# Nanobody design against an AAA-ATPase

Target AAA-ATPase sequence: MGAVTLVGDRQTGKTHGLLAVAVADAIRGRRVVYQAQTLTVAYDHMRDVAEMIPETLIRRVSRTNGKYRIELFNGGVVWFRSHGQEALPASRRIDTYLLDDWASSWVPKAASAAEFLYVAQMAEDA

Starting nanobody, numbered sequentially along the chain: QVQLVESGGGSVQAGGSLRLSCAASGNTSSIRAVGWFRQAPGKEREGVAALSRRSGSTYYADSVKGRFTVSLDNAKNTVYLQMNSLKPEDTALYYCAASQLPPGPTLDWDDIAEYWGQGTQVTVSA

This is the structural model for those sequences.
Amino acid sequence: MGAVTLVGDRQTGKTHGLLAVAVADAIRGRRVVYQAQTLTVAYDHMRDVAEMIPETLIRRVSRTNGKYRIELFNGGVVWFRSHGQEALPASRRIDTYLLDDWASSWVPKAASAAEFLYVAQMAEDA
Amino acid sequence: QVQLVESGGGSVQAGGSLRLSCAASGNTSSIRAVGWFRQAPGKEREGVAALSRRSGSTYYADSVKGRFTVSLDNAKNTVYLQMNSLKPEDTALYYCAASQLPPGPTLDWDDIAEYWGQGTQVTVSA
């Protein structure tokens, strides 16, 4: 697992960096999780990511059963989750895990199992 | 927020035409998808047609391709569904819907649709 940690205040563009990774990795056919503090924040960024992905690549956008996601025709997908949500279904492999606004030294089990982990931390926690 | 009001439903004989209108009011600047769903008695609601406000792309259910046309008049904030060569199986309650997220071509975007009209009945007699 490769890991990248972004440290700084909320206004330093860390979120934009994570969203850019989400877009780039999804376009490359990867399965991505973006995790924000609340589902409200995650939904706002789901809209941001949908604007950043070329529309012709988007197969489906869905909120079914609280599972927020953007699916691409090439098999790429971005899941949008909050902190504290239940684990993703066991059959789901995650290539890139993006933890936004993370305050702990530990990471979720699914994040530690991902091929790449990006963590945006608050400056006072570094 | 956004309000949607459908009109143009009614009764018509098979082979006839109808044009549905959906007037949108309120702040529509964030709307990215507009379109139509329908529900026949005893059946699940299904997507009929959708239009992306971002690209102007249109998507249609296989059962209506070549017969129905969705369009948008941005100056009037009004979505239209032109229904030609109507068949008895087109009988349904037709709903206008809108979302801040793109619809995708699969037409199963009802779970991301934030705004819905009250529905307008279309009845096609043999």

All structures and binding changes here are computational predictions, with nothing measured in the lab.

## CDR2 and CDR3 around target E55 and V61

The first variant combines S55→H in CDR2 with I112→V in CDR3. S55 hydrogen-bonds to target E55, and I112 rests against target V61, S62 and R63. It is expected to be a weaker binder. V112 keeps the same neighbours, but H55 touches E55 without the hydrogen bond, and binder R54 loses several contacts. These CDR2 losses may explain the decline.

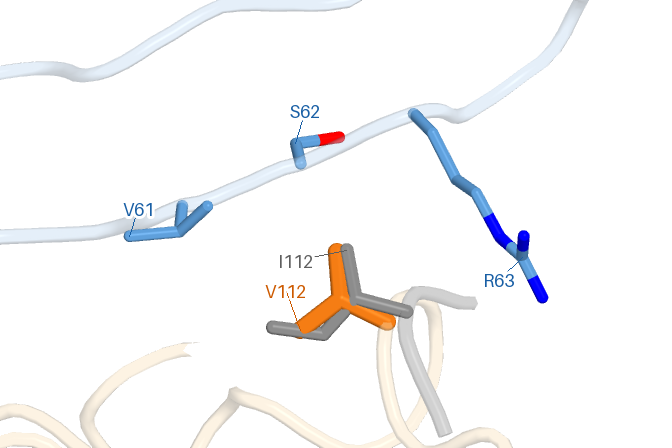
I112→V beside target V61, S62 and R63, with the old side chain gray, the new one orange and target residues blue. Throughout, dashed lines are the polar contacts of just the one model drawn; some don't hold up in repeat predictions, and the text doesn't count them.

Next, S55→A accompanies L101→G and P102→D in CDR3. S55 bonds to target E55, L101 lies against target Y43, M46, R47 and V61, and P102 meets target A50 and V61. The modelled interface deteriorates sharply, leaving no reliable pose. Stripping away leucine and putting a charge beside nonpolar residues are both plausible causes.

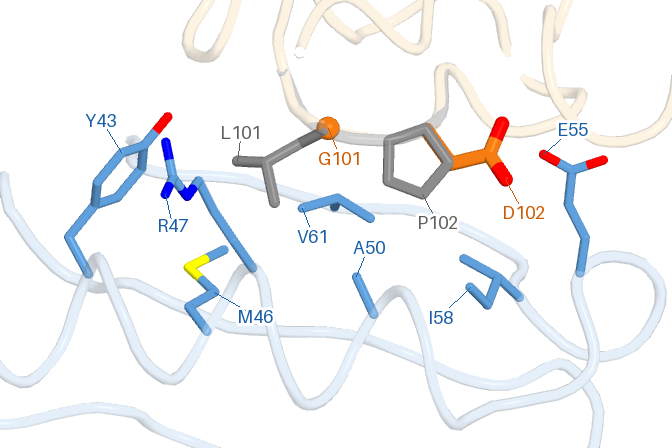
L101→G and P102→D laid onto the earlier pose, near target Y43, M46, R47, A50 and V61.

R54→G and S57→G in CDR2 come with I112→L. R54 hydrogen-bonds to the backbone of target A50, E51 and I53, S57 grazes target E55, and I112 contacts target V61 through R63. The predicted effect is strongly negative. Placement becomes uncertain, perhaps because the glycines loosen CDR2.

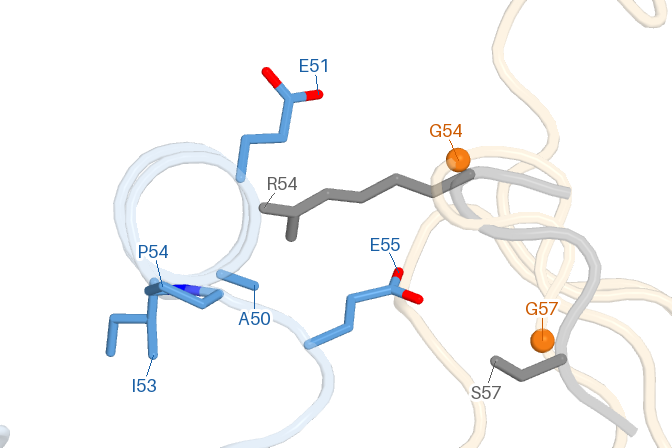
R54→G and S57→G near target A50, E51, I53 and E55.

S52→E replaces a CDR2 hydrogen bond donor to target E55, while G104→A alters a CDR3 residue that skims target I58 and R59. The modelled interface deteriorates. A104 remains peripheral, but E52 brings a negative charge close to E55, and binder R32 loses its salt bridge to target E51. Repulsion is the likely problem.

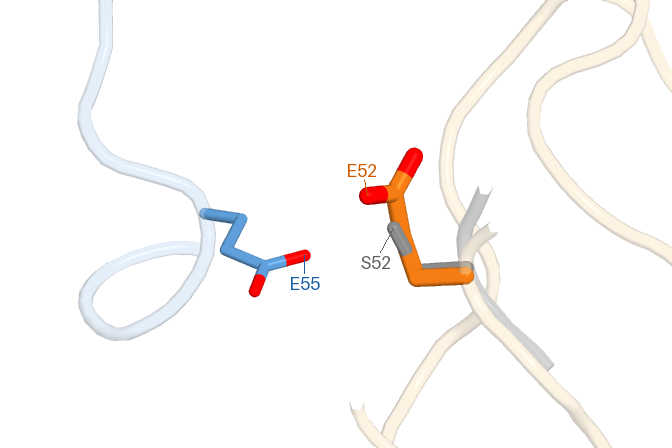
S52→E beside target E55.

## CDR3 against the target's Y43–A50 helix

L101→R and P102→T change the pair that covers target Y43, M46, R47, A50 and V61. This variant is expected to be a much weaker binder, and it has no dependable pose. Arginine probably suits this largely nonpolar patch poorly, especially beside the positive R47.

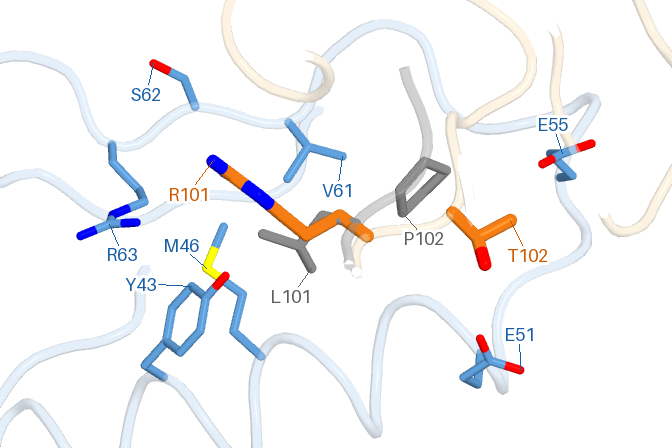
L101→R and P102→T laid onto the earlier pose, near target Y43, M46, E51 and V61.

S57→T, at the fringe of target E55, is paired with L101→G, which removes the side chain lying on target Y43, M46, R47 and V61. The predicted effect is heavily negative. Again the binder cannot be placed reliably with glycine at 101, suggesting that the patch needs hydrophobic bulk.

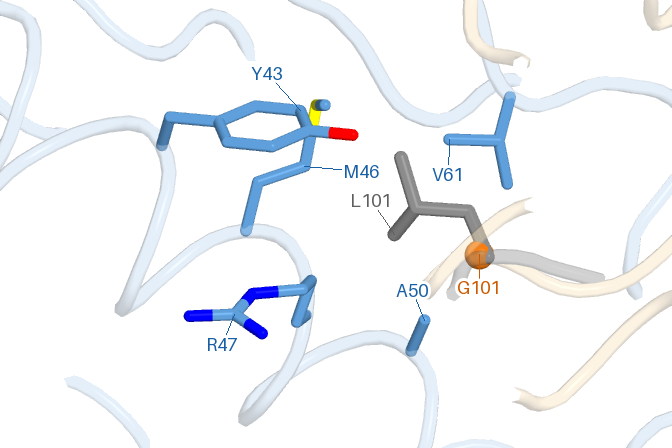
L101→G near target Y43, M46, R47, A50 and V61.

## CDR3 near target R59 and F73

R32→K in CDR1 joins P105→D and T106→W in CDR3. R32 forms a salt bridge with target E51, P105 leans on target F73, and T106 brushes target R59. The modelled interface deteriorates greatly. K32 preserves the bridge, and W106 finds no lasting partner. D105 meets target R60 and bonds backbone to backbone with R59, but leaves F73, which may be costly.

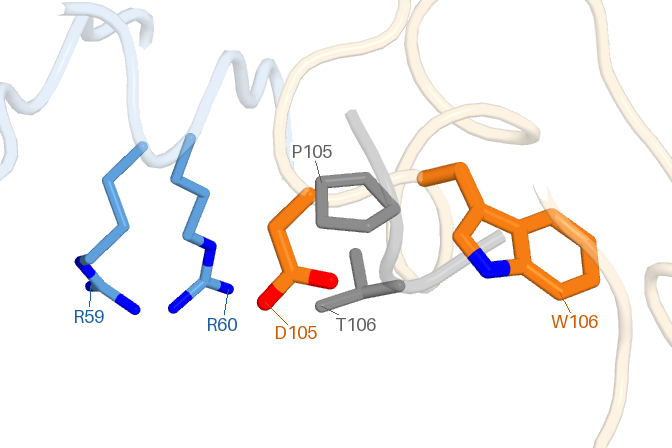
P105→D and T106→W near target R59 and R60, with the old binder laid onto the new pose.

R54→Y and P105→E replace the residues that bond to the target backbone around A50 and touch target F73, respectively. A far weaker binder is expected. With no trustworthy pose the cause is unclear, though an acid again stands where a ring met F73.

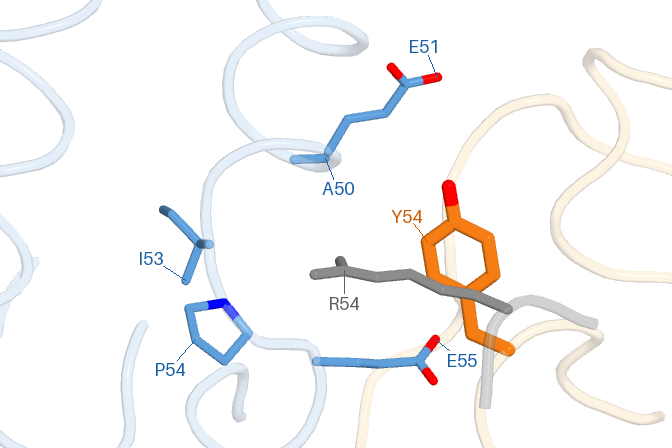
R54→Y near target A50, E51, I53 and E55.

P105→Y and T106→S revisit the contact with target F73 and the glancing one with target R59. The predicted effect is roughly neutral. Y105 keeps F73 and adds a backbone hydrogen bond with R59, which S106 still grazes. Binder R32 gains a salt bridge to target E55, while binder R54 loses its backbone bonds. Gains and losses may cancel, and a ring at 105 appears acceptable.

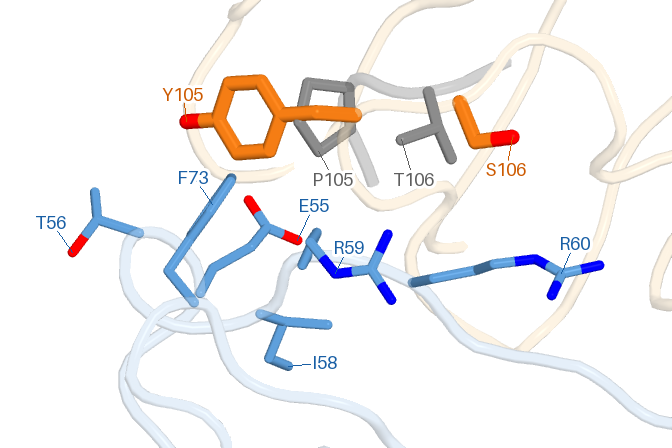
P105→Y and T106→S near target I58, R59, R60 and F73.

P102→I, G104→W and D108→E all fall in CDR3. P102 touches target A50 and V61, G104 skims target I58 and R59, and D108 forms a salt bridge with target R60. The modelled interface deteriorates severely, and no clear pose emerges. Replacing both proline and glycine may disturb the loop's shape.

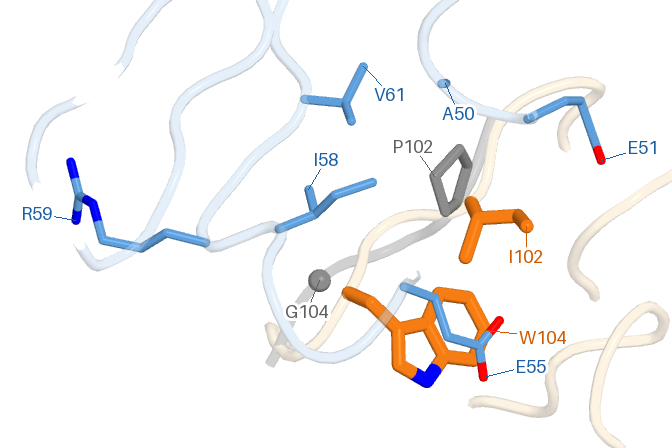
P102→I and G104→W near target A50, E55, I58, R59 and V61.

## CDR1, CDR2 and CDR3 around target E51 and E55

I31→T and R32→Y in CDR1 come with S52→R. I31 has no stable target contact, R32 pairs with target E51, and S52 bonds to target E55. The variant is expected to be a stronger binder, and all three substitutions enter the running best.

T31 stays clear of the target, Y32 lies against target R47 and E51, and R52 forms a salt bridge with E55. Binder S57 and Y59 now hydrogen-bond to E55 too, although binder R54 gives up its backbone bonds. Charge complementarity at 52 would fit both this result and the decline with glutamate, but neither substitution is tested alone.

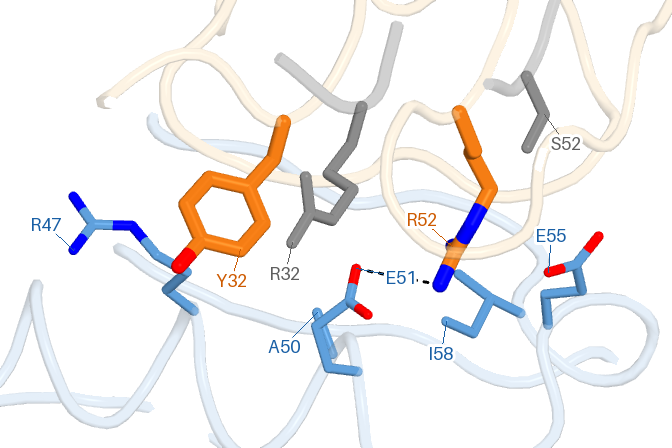
S52→R and R32→Y near target R47, A50, E51 and E55.

On this new running best, S57→R is combined with P102→V and G104→V. S57 bonds to target E55, P102 sits against target R47, A50 and E51, and G104 lightly meets target E55, I58 and V61. The predicted effect is strongly negative, with no settled pose. Arginine might crowd E55, or the branched valines might distort CDR3.

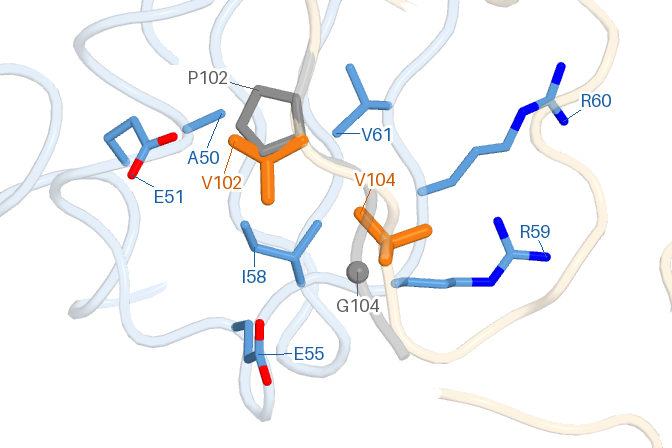
P102→V and G104→V near target A50, E51, E55, I58 and V61.

## CDR3 along target R59–R63

S57→D replaces a hydrogen bond donor to target E55, and I112→F enlarges the side chain on target V61 and S62. A much weaker binder is expected. The pose is unresolved, but aspartate could repel E55 and phenylalanine may fit poorly against the strand.

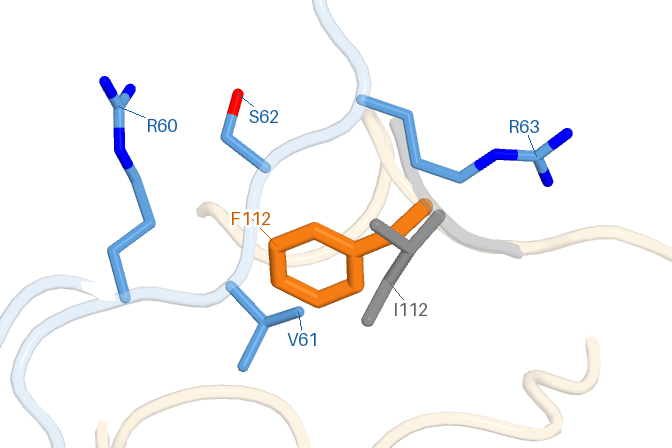
I112→F near target R60, V61, S62 and R63.

D108→Q and E114→W remove acids from CDR3. D108 now forms a salt bridge with target R59, while E114 forms one with target R63 and hydrogen-bonds to target Y43. The modelled interface deteriorates drastically. No pose is reliable, plausibly because this arginine-rich stretch loses its counter-charges.

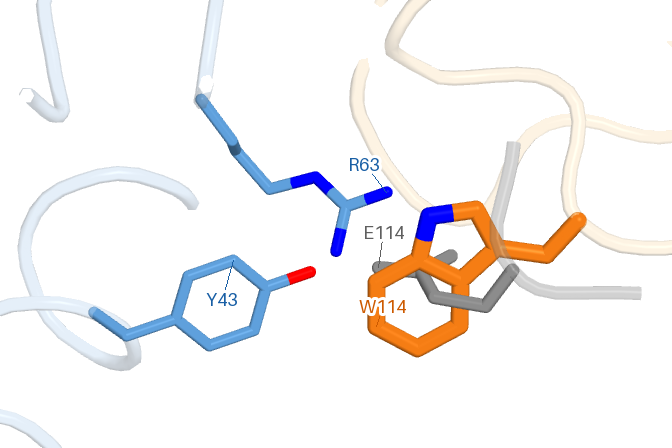
E114→W near target Y43 and R63.

## CDR3 between the target's helix and strand

P102→S and P103→E replace consecutive prolines, the first against target R47, A50 and E51, the second just reaching target V61. The predicted effect is very negative. Placement is doubtful, and lost loop rigidity is one possible reason.

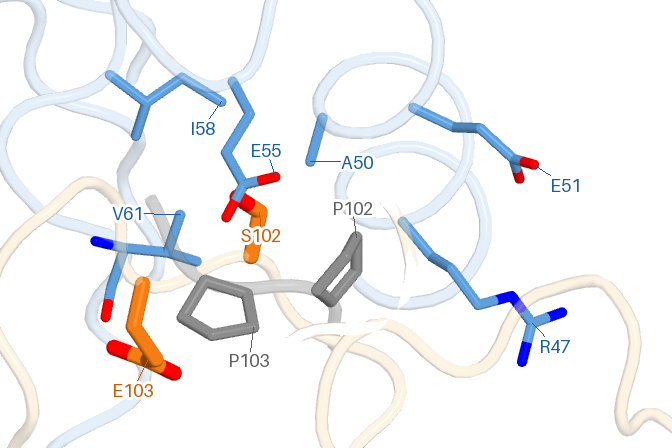
P102→S and P103→E near target R47, A50, E51, E55 and V61.

L101→F and P103→V alter the contact with target Y43, M46, R47 and V61 and the marginal one with V61. The modelled interface improves, so both join the running best. F101 keeps the helix contacts and reaches target Y68 in place of V61, while V103 stays marginal. Binder I112 gains target R63 and Y68, binder T106 gains target F73, and binder E114 loses its bond to Y43. The aromatic ring probably fills the patch better, though V103 may contribute.

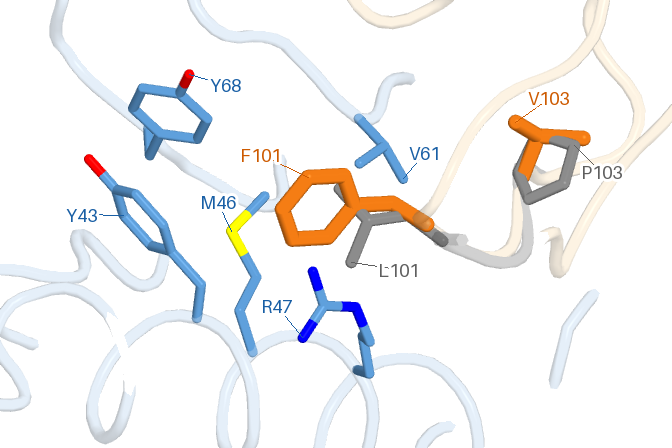
L101→F and P103→V near target Y43, M46, R47, V61 and Y68.

Q100→V, P105→T and I112→A follow in CDR3. Q100 hydrogen-bonds to target R47 through side chain and backbone, P105 touches target T56 and F73, and I112 covers target V61 through R63 and Y68. This is expected to be a far weaker binder. V100 retains only the backbone bond, T105 bonds to the backbone of target I58 but leaves F73, and A112 hardly reaches the strand. Lost nonpolar contact and the missing glutamine bond probably outweigh the gains.

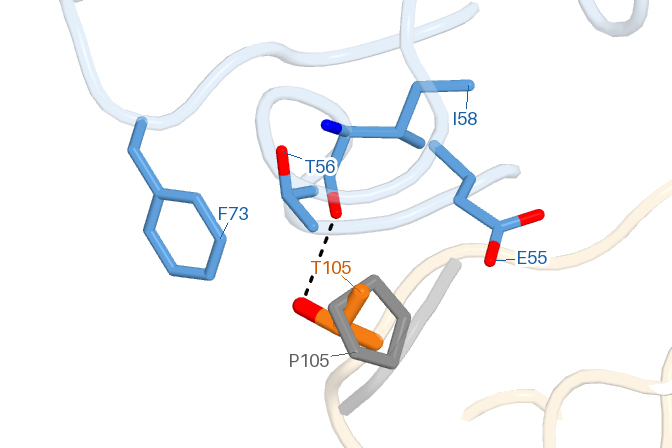
P105→T near target E55, T56, I58 and F73.

R54→K, I112→N and E114→S change residues that touch target E51, cover target V61 through R63 and Y68, and graze R63, respectively. The predicted effect is sharply negative, leaving no credible pose. Polar asparagine may be a poor replacement for isoleucine's hydrophobic contact.

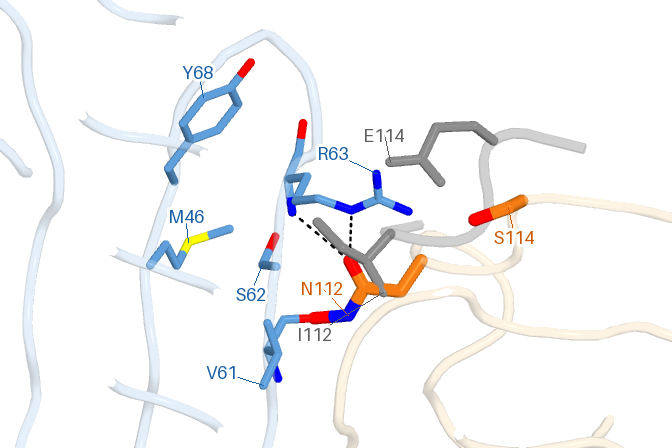
I112→N and E114→S near target V61, S62, R63 and Y68.

## The interface as a whole

The best design carries I31→T, R32→Y, S52→R, L101→F and P103→V. Its modelled interface is confident, and it is expected to be a much stronger binder than the start.

Final nanobody: QVQLVESGGGSVQAGGSLRLSCAASGNTSSTYAVGWFRQAPGKEREGVAALRRRSGSTYYADSVKGRFTVSLDNAKNTVYLQMNSLKPEDTALYYCAASQFPVGPTLDWDDIAEYWGQGTQVTVSA

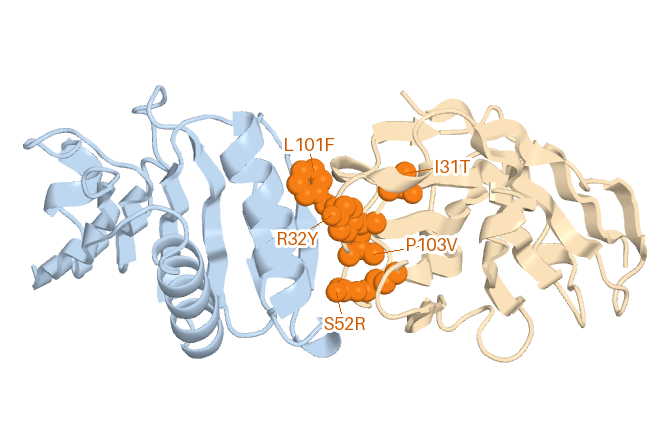
The final complex, with the target pale blue, the binder pale orange and side chains that differ from the start as orange spheres.

Because substitutions always come in groups, individual preferences remain inferences. Around target E51 and E55, the predictions favor a positive charge at binder 52, supported by hydroxyl donors at 55, 57 and 59. On the target helix, they favor a large hydrophobic residue at binder 101, with Y32, Q100 and P102 around target R47. Farther along CDR3, they favor a ring at 105 against target F73, isoleucine at 112, and acids at 108 and 111 facing target R59 and R60.

The predictions argue against acids at binder 52, 57 or 105, glycine or arginine at 101, and replacing P102 or G104, which may hold CDR3 in shape.